Side-chain replacements in a nanobody against a Rhizobium stabilization protein

The target is a stabilization protein from Rhizobium, or possibly one domain of it: MKIRLTKRSAQQIETILEFIRDSSPTGASNVAARLDAVLTLLKEQPGAGRQTDIPTVRRLAITPYPYVLFYRLTESEVVILRVLHTSRRKAAG

The starting binder is a nanobody, numbered sequentially along the chain rather than by an antibody scheme: EVQLVESGGGLVQPGGSLRLSCAASGRTFSVLTLAWFRQAPGQEREFVAGIRALGGGTLYADSVRGRFTNSRDNSKNTLYLQMNSLRAEDTAVYYCAAVYIYVGDLLFGPDEYDYWGQGTLVTVSS

In silico complex, binder last:
Amino acid sequence: MKIRLTKRSAQQIETILEFIRDSSPTGASNVAARLDAVLTLLKEQPGAGRQTDIPTVRRLAITPYPYVLFYRLTESEVVILRVLHTSRRKAAG
Amino acid sequence: EVQLVESGGGLVQPGGSLRLSCAASGRTFSVLTLAWFRQAPGQEREFVAGIRALGGGTLYADSVRGRFTNSRDNSKNTLYLQMNSLRAEDTAVYYCAAVYIYVGDLLFGPDEYDYWGQGTLVTVSS
């Protein structure tokens, strides 16, 4: 199973990492490494995320950091749609 | 909308060294998986080296392993290829290629990459 990002999700990740990098370059590196590990997990276990209200879309928390990854699972690939801060998603719960 | 521009090609003697650079546009560089491909006259474009986004690993073609070093500098939006112990068979146009984060085993295929530079010529000759 291969992992791909949309332009939007790639921009969201870059924005997150740049924000962290301004105050903590080491923190940004740690978050980047965790993102890579989560994406590698999804390659091996594409069903690891929780089902959302949209049948083809799943979500997965990027613990221990306050980010959530949303993705679509197709026959041959996982497409990362969004990466958002958890405070922007709390109400949906 | 990622734009890639290669530089650093030229004429070099066998056994020599050369460093290629690929400058990328935009702020998405750290989320790009990047690769070098090369194409000799009359041949298909072949994978040389790749480096994953987000600090992920580097992969090399068997023919260049131990001689070439692929690296990236996210602060300068630049991918580098250090080529040592060059041989006549390394003569080719070298291309930089990119795709947003790709976590798959098929980094070798040119069809896996969405963005390409124009290429830089490397000639290894006496």

All structures and binding outcomes described here are computed predictions, not measurements.

Incorporating p.Leu54Phe into the starting binder is predicted to leave affinity about the same. Leu54, in the binder's CDR2 loop, rests against target Ala32, Leu35 and Asp36 on a helix. Phenylalanine keeps the hydrophobic character suited to this partly apolar patch, which may be why it is tolerated, although the variant cannot be placed reliably. The starting design remains the current lead.

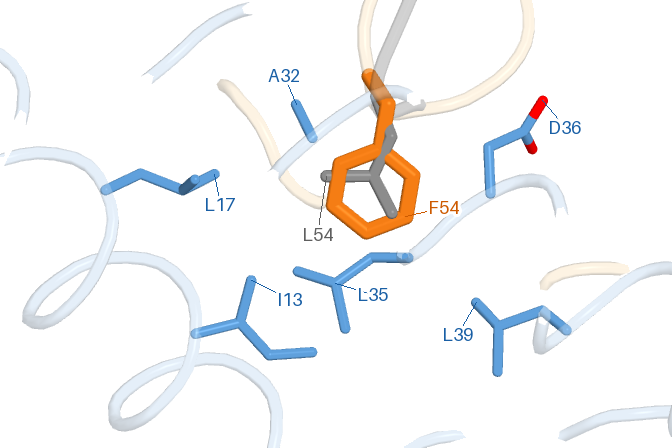
The p.Leu54Phe site, with the old side chain in gray, the new one in orange, and target residues including Ala32, Leu35 and Asp36 in blue. In every panel, a dashed line is a polar contact in that particular model; the description keeps to bonds found in a majority of the models.

The replacement p.Thr28Glu weakens predicted binding to the target and is not kept. Thr28, in CDR1, lies against target Gln11. Glutamate is longer, charged and costlier to remove from water, so it may suit this contact less well, but its position is uncertain.

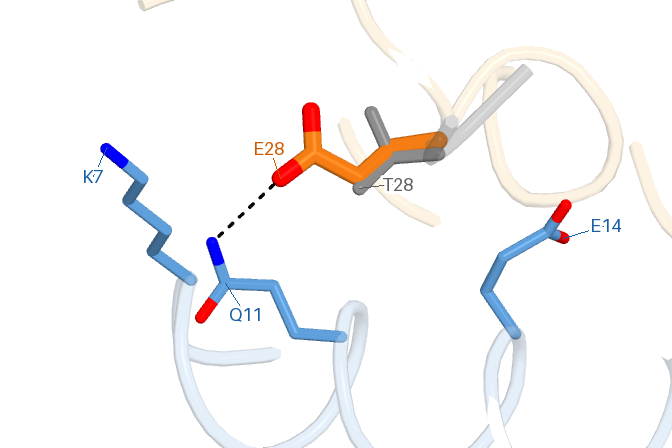
The p.Thr28Glu site with target Lys7, Gln11 and Glu14.

When placed in the current lead, p.Thr28Arg shifts computed binding unfavorably. The threonine contact with target Gln11 has no dependable counterpart in the variant. Since both a negative and a positive side chain lose ground, the likelier difficulty is length or the loss of threonine's compact shape, rather than the sign of the charge. Thr28 stays.

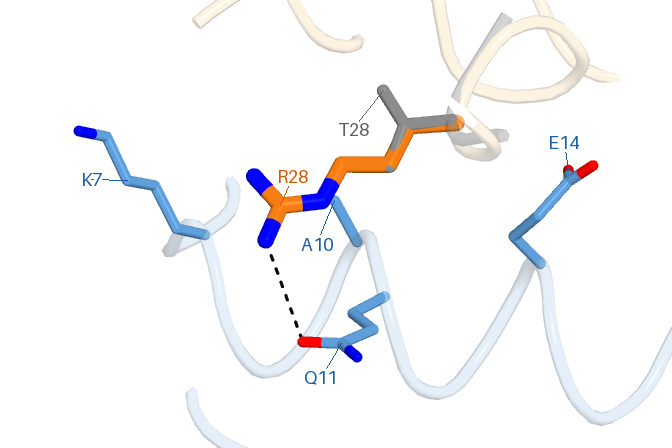
The p.Thr28Arg site with target Lys7, Ala10, Gln11 and Glu14.

For the binder carrying p.Leu54Ile, modelled association with the target is disfavored relative to the current lead. Leucine meets target Ala32, Leu35 and Asp36, whereas the contacts of its isomer are unresolved. With phenylalanine tolerated and isoleucine penalized, hydrophobicity alone seems insufficient, and branching next to the backbone may be the obstacle. Leucine is retained.

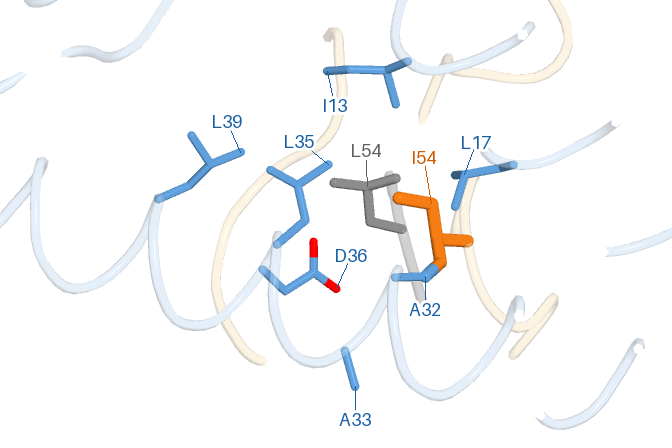
The p.Leu54Ile site with target residues including Ala32, Leu35 and Asp36.

Incorporating p.Ile101Phe is not expected to alter affinity appreciably. Ile101, in CDR3, only grazes target Ile3 and Arg4, and the model gives no trustworthy placement for the ring. Added hydrophobic bulk apparently offers little here, and the current lead is unchanged.

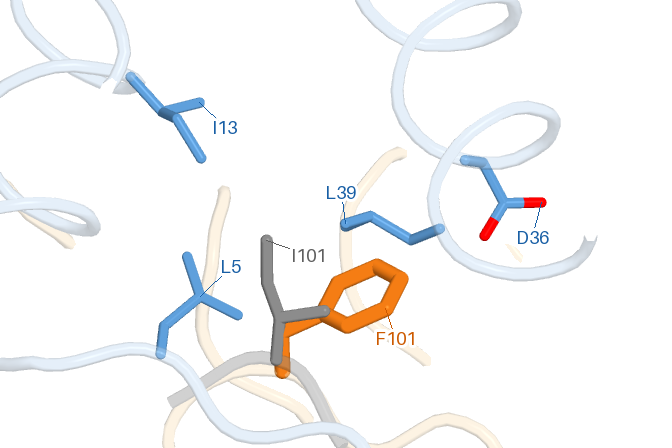
The p.Ile101Phe site with target Leu5, Ile13, Asp36 and Leu39.

The replacement p.Ser30Thr leaves predicted binding essentially unchanged. Ser30, in CDR1, forms a hydrogen bond to target Glu14, and threonine preserves that bond while also pressing against the glutamate. Elsewhere, binder Val103 gains contact with target Leu39 and Thr40, and binder Leu54 loses contact with target Asp36. Either small hydroxyl side chain appears to serve, and serine stays.

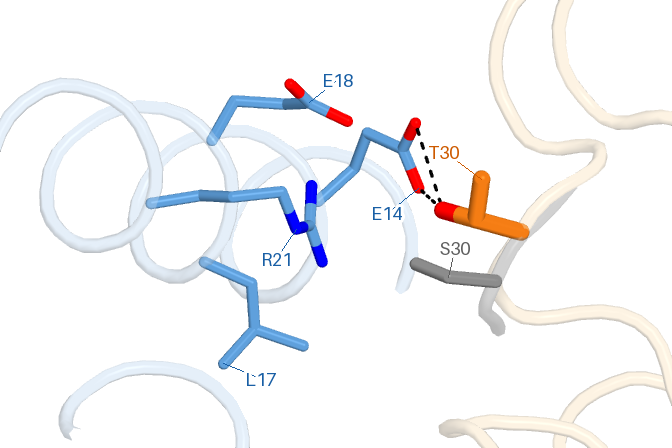
The p.Ser30Thr site with target Glu14, Leu17, Glu18 and Arg21.

Placed in the current lead, p.Asp105Tyr leaves computed binding about where it was. Asp105, in CDR3, makes only glancing contact with target Lys43, and the tyrosine cannot be located with confidence. In this background the aspartate may contribute too little for its loss to register. The replacement is not adopted.

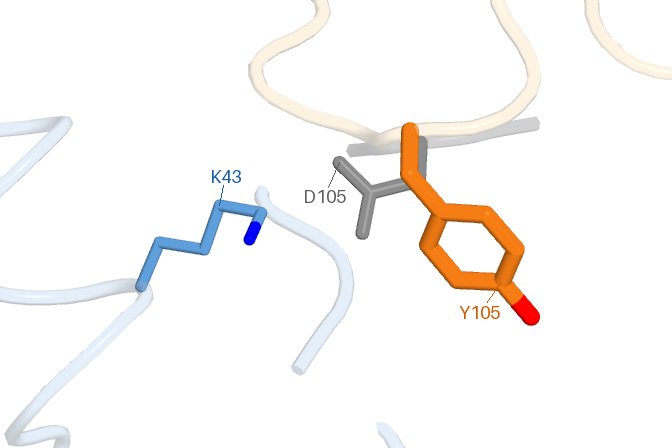
The p.Asp105Tyr site with target Lys43.

For the binder carrying p.Gly55Arg + p.Tyr102Ala, predicted association is favored over the current lead. Gly55, in CDR2, has no persistent target contact, but arginine reaches target Ala33 and Asp36, bringing a long, positively charged side chain to an acidic spot on the helix. In CDR3, Tyr102 merely brushes target Ile3, and alanine holds no regular contact. Binder Val31, Ile101 and Val103 gain contacts with target Glu14, Ile13 and Leu39, respectively, while the hydrogen bond from binder Ser30 to target Glu14 disappears.

The benefit could come from the arginine's reach, from CDR3 settling once a bulky ring is removed, or from both. The pair is carried forward as the current lead.

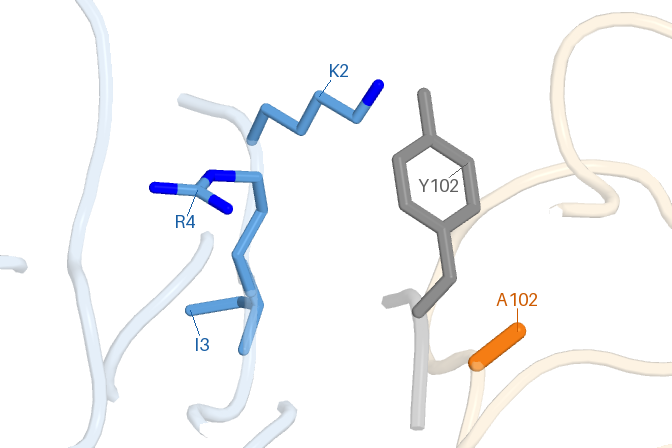
The p.Tyr102Ala site with target Lys2, Ile3 and Arg4.

Incorporating p.Val31Lys is predicted to reduce affinity sharply. Val31, in CDR1, now sits against target Glu14, which might seem to invite a positive charge, yet the variant has no reliable bound arrangement. In the starting design the same valine touches target Ala10 and Ile13, suggesting a close, partly apolar site that accommodates a long charged chain poorly. Valine is kept.

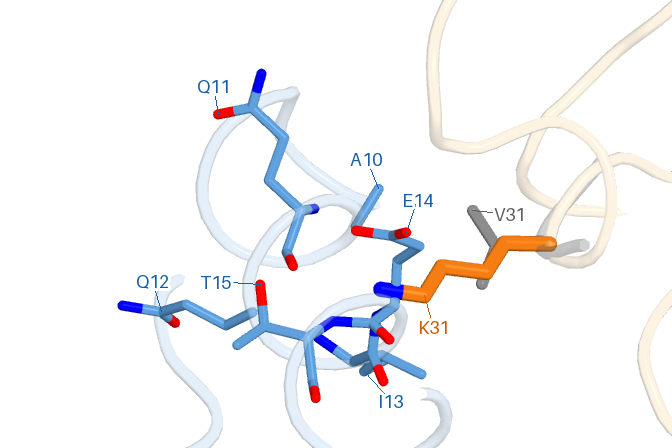
The p.Val31Lys variant laid onto the earlier design's pose, with target residues including Ala10, Ile13 and Glu14.

The replacement p.Arg55His weakens modelled binding. Arginine contacts target Ala33 and Asp36, while histidine retains only Ala33. Being shorter and mostly neutral, histidine is probably a poorer partner for the aspartate. This supports a role for binder Arg55, which stays, without showing how much p.Tyr102Ala contributes.

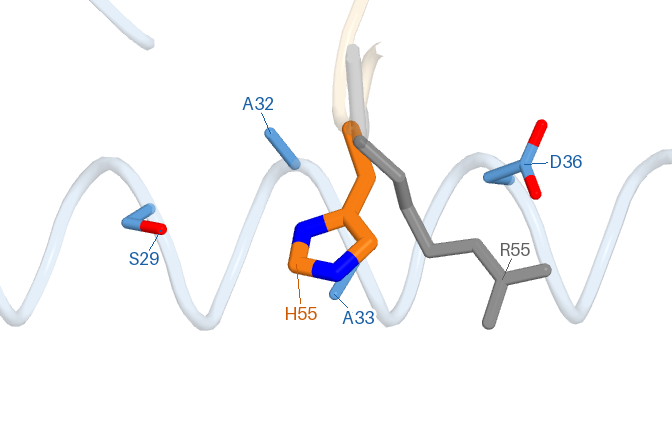
The p.Arg55His site with target Ser29, Ala32, Ala33 and Asp36.

When placed in the current lead, which now contains Arg55 and Ala102, p.Asp105Tyr shifts predicted binding unfavorably and is set aside. The aspartate's marginal contact with target Lys43 gives way to a tyrosine lying against target Lys2. Binder Ser30 regains its hydrogen bond to target Glu14, but binder Ile101 loses target Ile13. Removing a negative charge near lysines may be costly in this arrangement. Because the same replacement is neutral in the starting design, its effect appears to depend on the surrounding sequence.

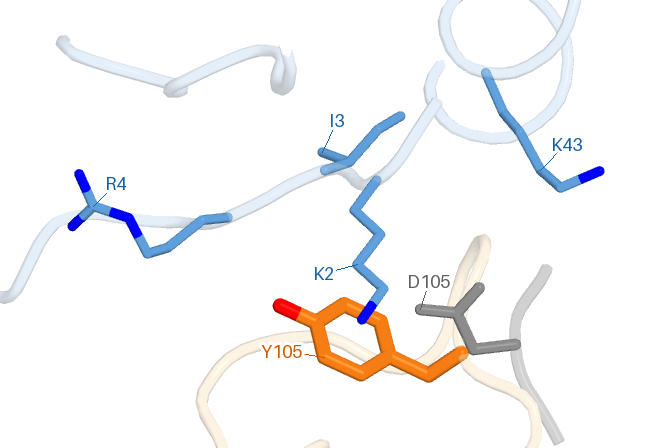
The p.Asp105Tyr site with target Lys2, Ile3, Arg4 and Lys43.

For the binder carrying p.Gly57Thr + p.Gly104Tyr, computed association is strongly disfavored relative to the current lead. Gly57, in CDR2, has no lasting target contact, and Gly104, in CDR3, just reaches target Lys43. Neither new side chain can be positioned with assurance. Glycine permits tight turns and close approaches that larger residues may obstruct, but the loss cannot be assigned to either site. Both glycines remain.

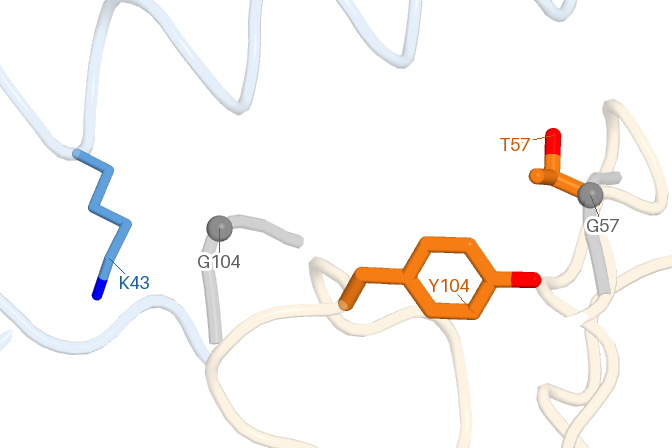
The p.Gly57Thr + p.Gly104Tyr variant laid onto the earlier design's pose, with target Lys43.

Incorporating p.Val103Leu + p.Gly104Asn is expected to reduce affinity, and the pair is dropped. Val103, in CDR3, touches both target Ile3 on a strand and target Leu39 on a helix, whereas the variant's contacts are uncertain. Leucine may fit this hydrophobic site less well, or asparagine may constrain the loop. Both variants that replace binder Gly104 fare worse, though neither isolates it.

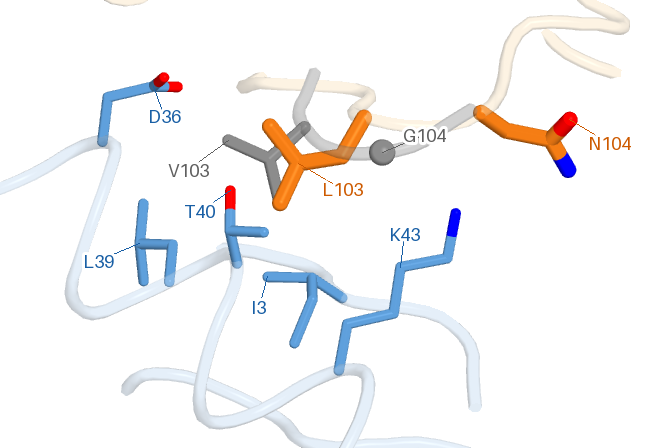
The p.Val103Leu + p.Gly104Asn sites with target residues including Ile3, Leu39 and Lys43.

The replacement p.Leu106Lys strengthens predicted binding and becomes part of the current lead. Neither leucine nor lysine at this CDR3 position makes a sustained target contact, so direct contacts do not explain the gain. One possibility is that a charged side chain suits an exposed part of the loop better than a hydrophobic one.

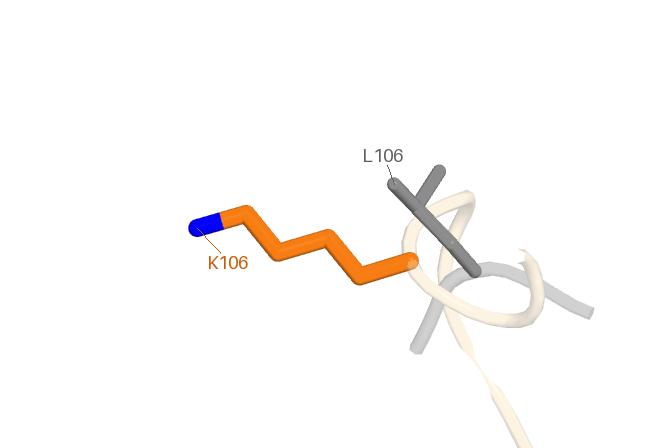
The p.Leu106Lys site, with no target residue close enough to be drawn.

Introduced into the current lead, p.Thr28Tyr + p.Val103Gln shifts modelled binding very unfavorably and is discarded. Before the change, binder Thr28 meets target Gln11, and binder Val103 nestles among target Ile3, Leu39, Thr40 and Lys43. Afterward, no dependable arrangement emerges. A bulky ring at a compact site and a polar amide at a largely hydrophobic one are both plausible liabilities, and their effects cannot be separated.

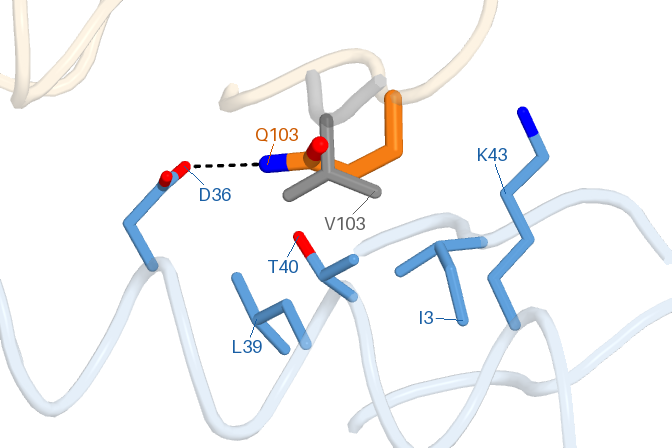
The p.Val103Gln site with target residues including Ile3, Leu39, Thr40 and Lys43.

For the binder carrying p.Ser30Glu, predicted association is disfavored. In the current lead, Ser30 again donates a hydrogen bond to target Glu14, and glutamate trades this for a salt bridge with target Arg21. The new carboxylate also lies near target Glu14 and Glu18, where repulsion may outweigh the ion pair. That reading agrees with the tolerance of neutral threonine, and serine is retained.

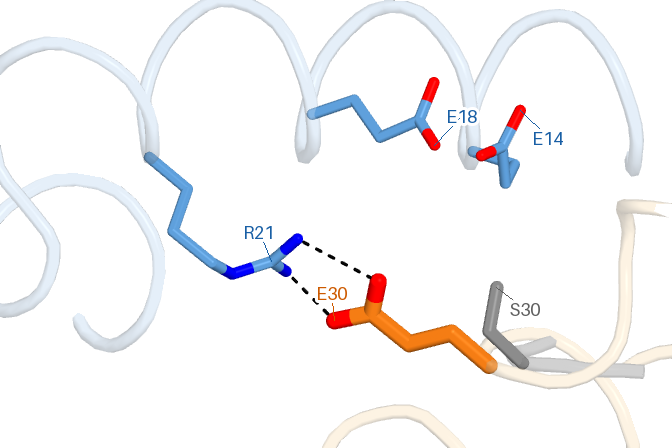
The p.Ser30Glu site with target Glu14, Glu18 and Arg21.

Incorporating p.Val99Thr is predicted to boost affinity, and this variant becomes the current lead. Val99, in CDR3, has no consistent target contact, while threonine, similar in shape but bearing a hydroxyl, lightly touches target Arg4. The binder also shifts on the target. Its Thr28 gains target Ala10, its Val31 leaves target Glu14 for Leu5 and Ile13, and its Arg55 loses both the close contact and the salt bridge it has with target Asp36 in the preceding lead. The gain may owe more to the better hydrophobic matching of CDR1 than to the threonine's own slight contact.

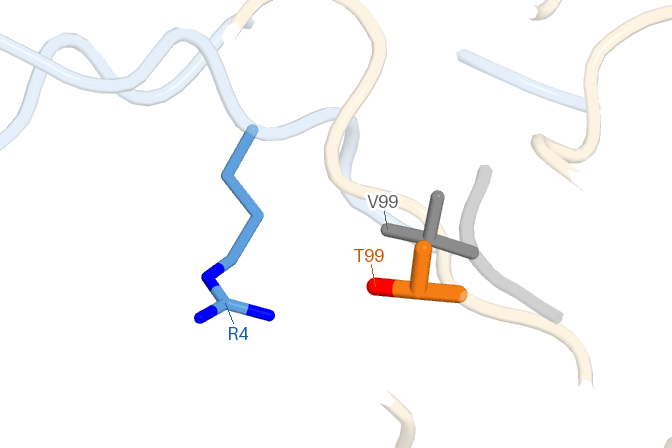
The p.Val99Thr site with target Arg4.

The replacement p.Asp114Asn greatly weakens computed binding and is not kept. Asp114, in CDR3, forms a salt bridge with target Arg4, and the asparagine variant cannot be placed reliably. Because asparagine preserves the size of the side chain while removing its charge, the result points to the ion pair as an important anchor.

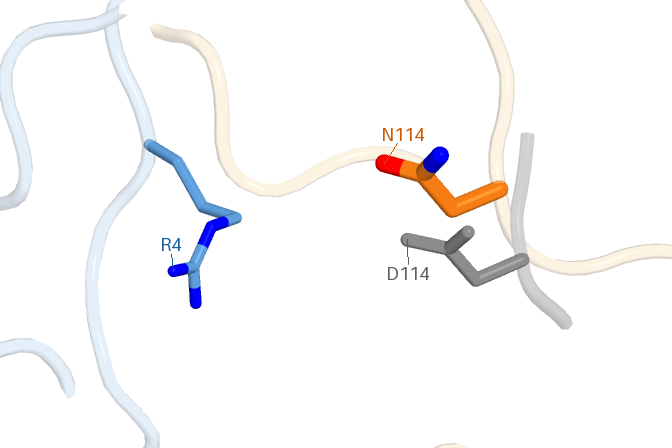
The p.Asp114Asn site with target Arg4.

The best design overall carries p.Gly55Arg + p.Val99Thr + p.Tyr102Ala + p.Leu106Lys. It is predicted to bind far better than the starting design, and its interface is modelled with confidence.

Its sequence is: EVQLVESGGGLVQPGGSLRLSCAASGRTFSVLTLAWFRQAPGQEREFVAGIRALRGGTLYADSVRGRFTNSRDNSKNTLYLQMNSLRAEDTAVYYCAATYIAVGDKLFGPDEYDYWGQGTLVTVSS

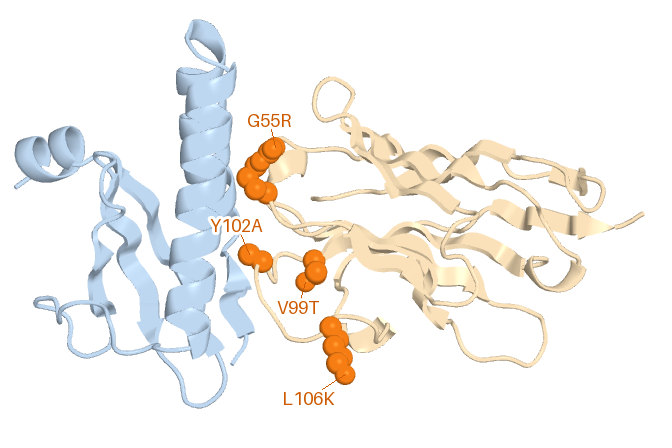
The whole final complex, with the target in pale blue, the binder in pale orange, and the side chains that differ from the start as orange spheres.

Against this target, the predictions favor a CDR3 that pairs with the N-terminal strand and complements the positive charges on and around it. Binder Tyr100 forms a backbone hydrogen bond with target Leu5, and binder Ala102 and Val103 do the same with target Ile3, while the valine side chain reaches target Leu39 and Lys43. Binder Glu112, Asp114, Asp105 and framework Glu1 form salt bridges with target Lys2, Arg4, Lys43 and Lys7, respectively. The case for an acidic side chain is strongest at 114, depends on background at 105, and rests on modelled contacts alone at 1 and 112.

Along the target helices, the predictions favor a binder with compact threonine at 28, a small hydroxyl side chain at 30 for target Glu14, and a small hydrophobic one at 31 for target Leu5, Ala10 and Ile13. Binder Arg27 pairs with target Glu18, though no variant tests it. Leucine suits position 54, where phenylalanine is tolerated, and arginine suits 55, where it ends up hydrogen bonded to target Ser29 and resting against target Ala32 and Ala33. Binder Thr99 and Lys106 are favored despite little or no direct contact.

The predictions argue against long charged side chains at binder positions 28 and 31, glutamate at 30, isoleucine at 54, histidine at 55, and loss of the charge at 114. They also favor keeping Gly57, Val103 and Gly104, with less certainty because those residues are replaced only in pairs.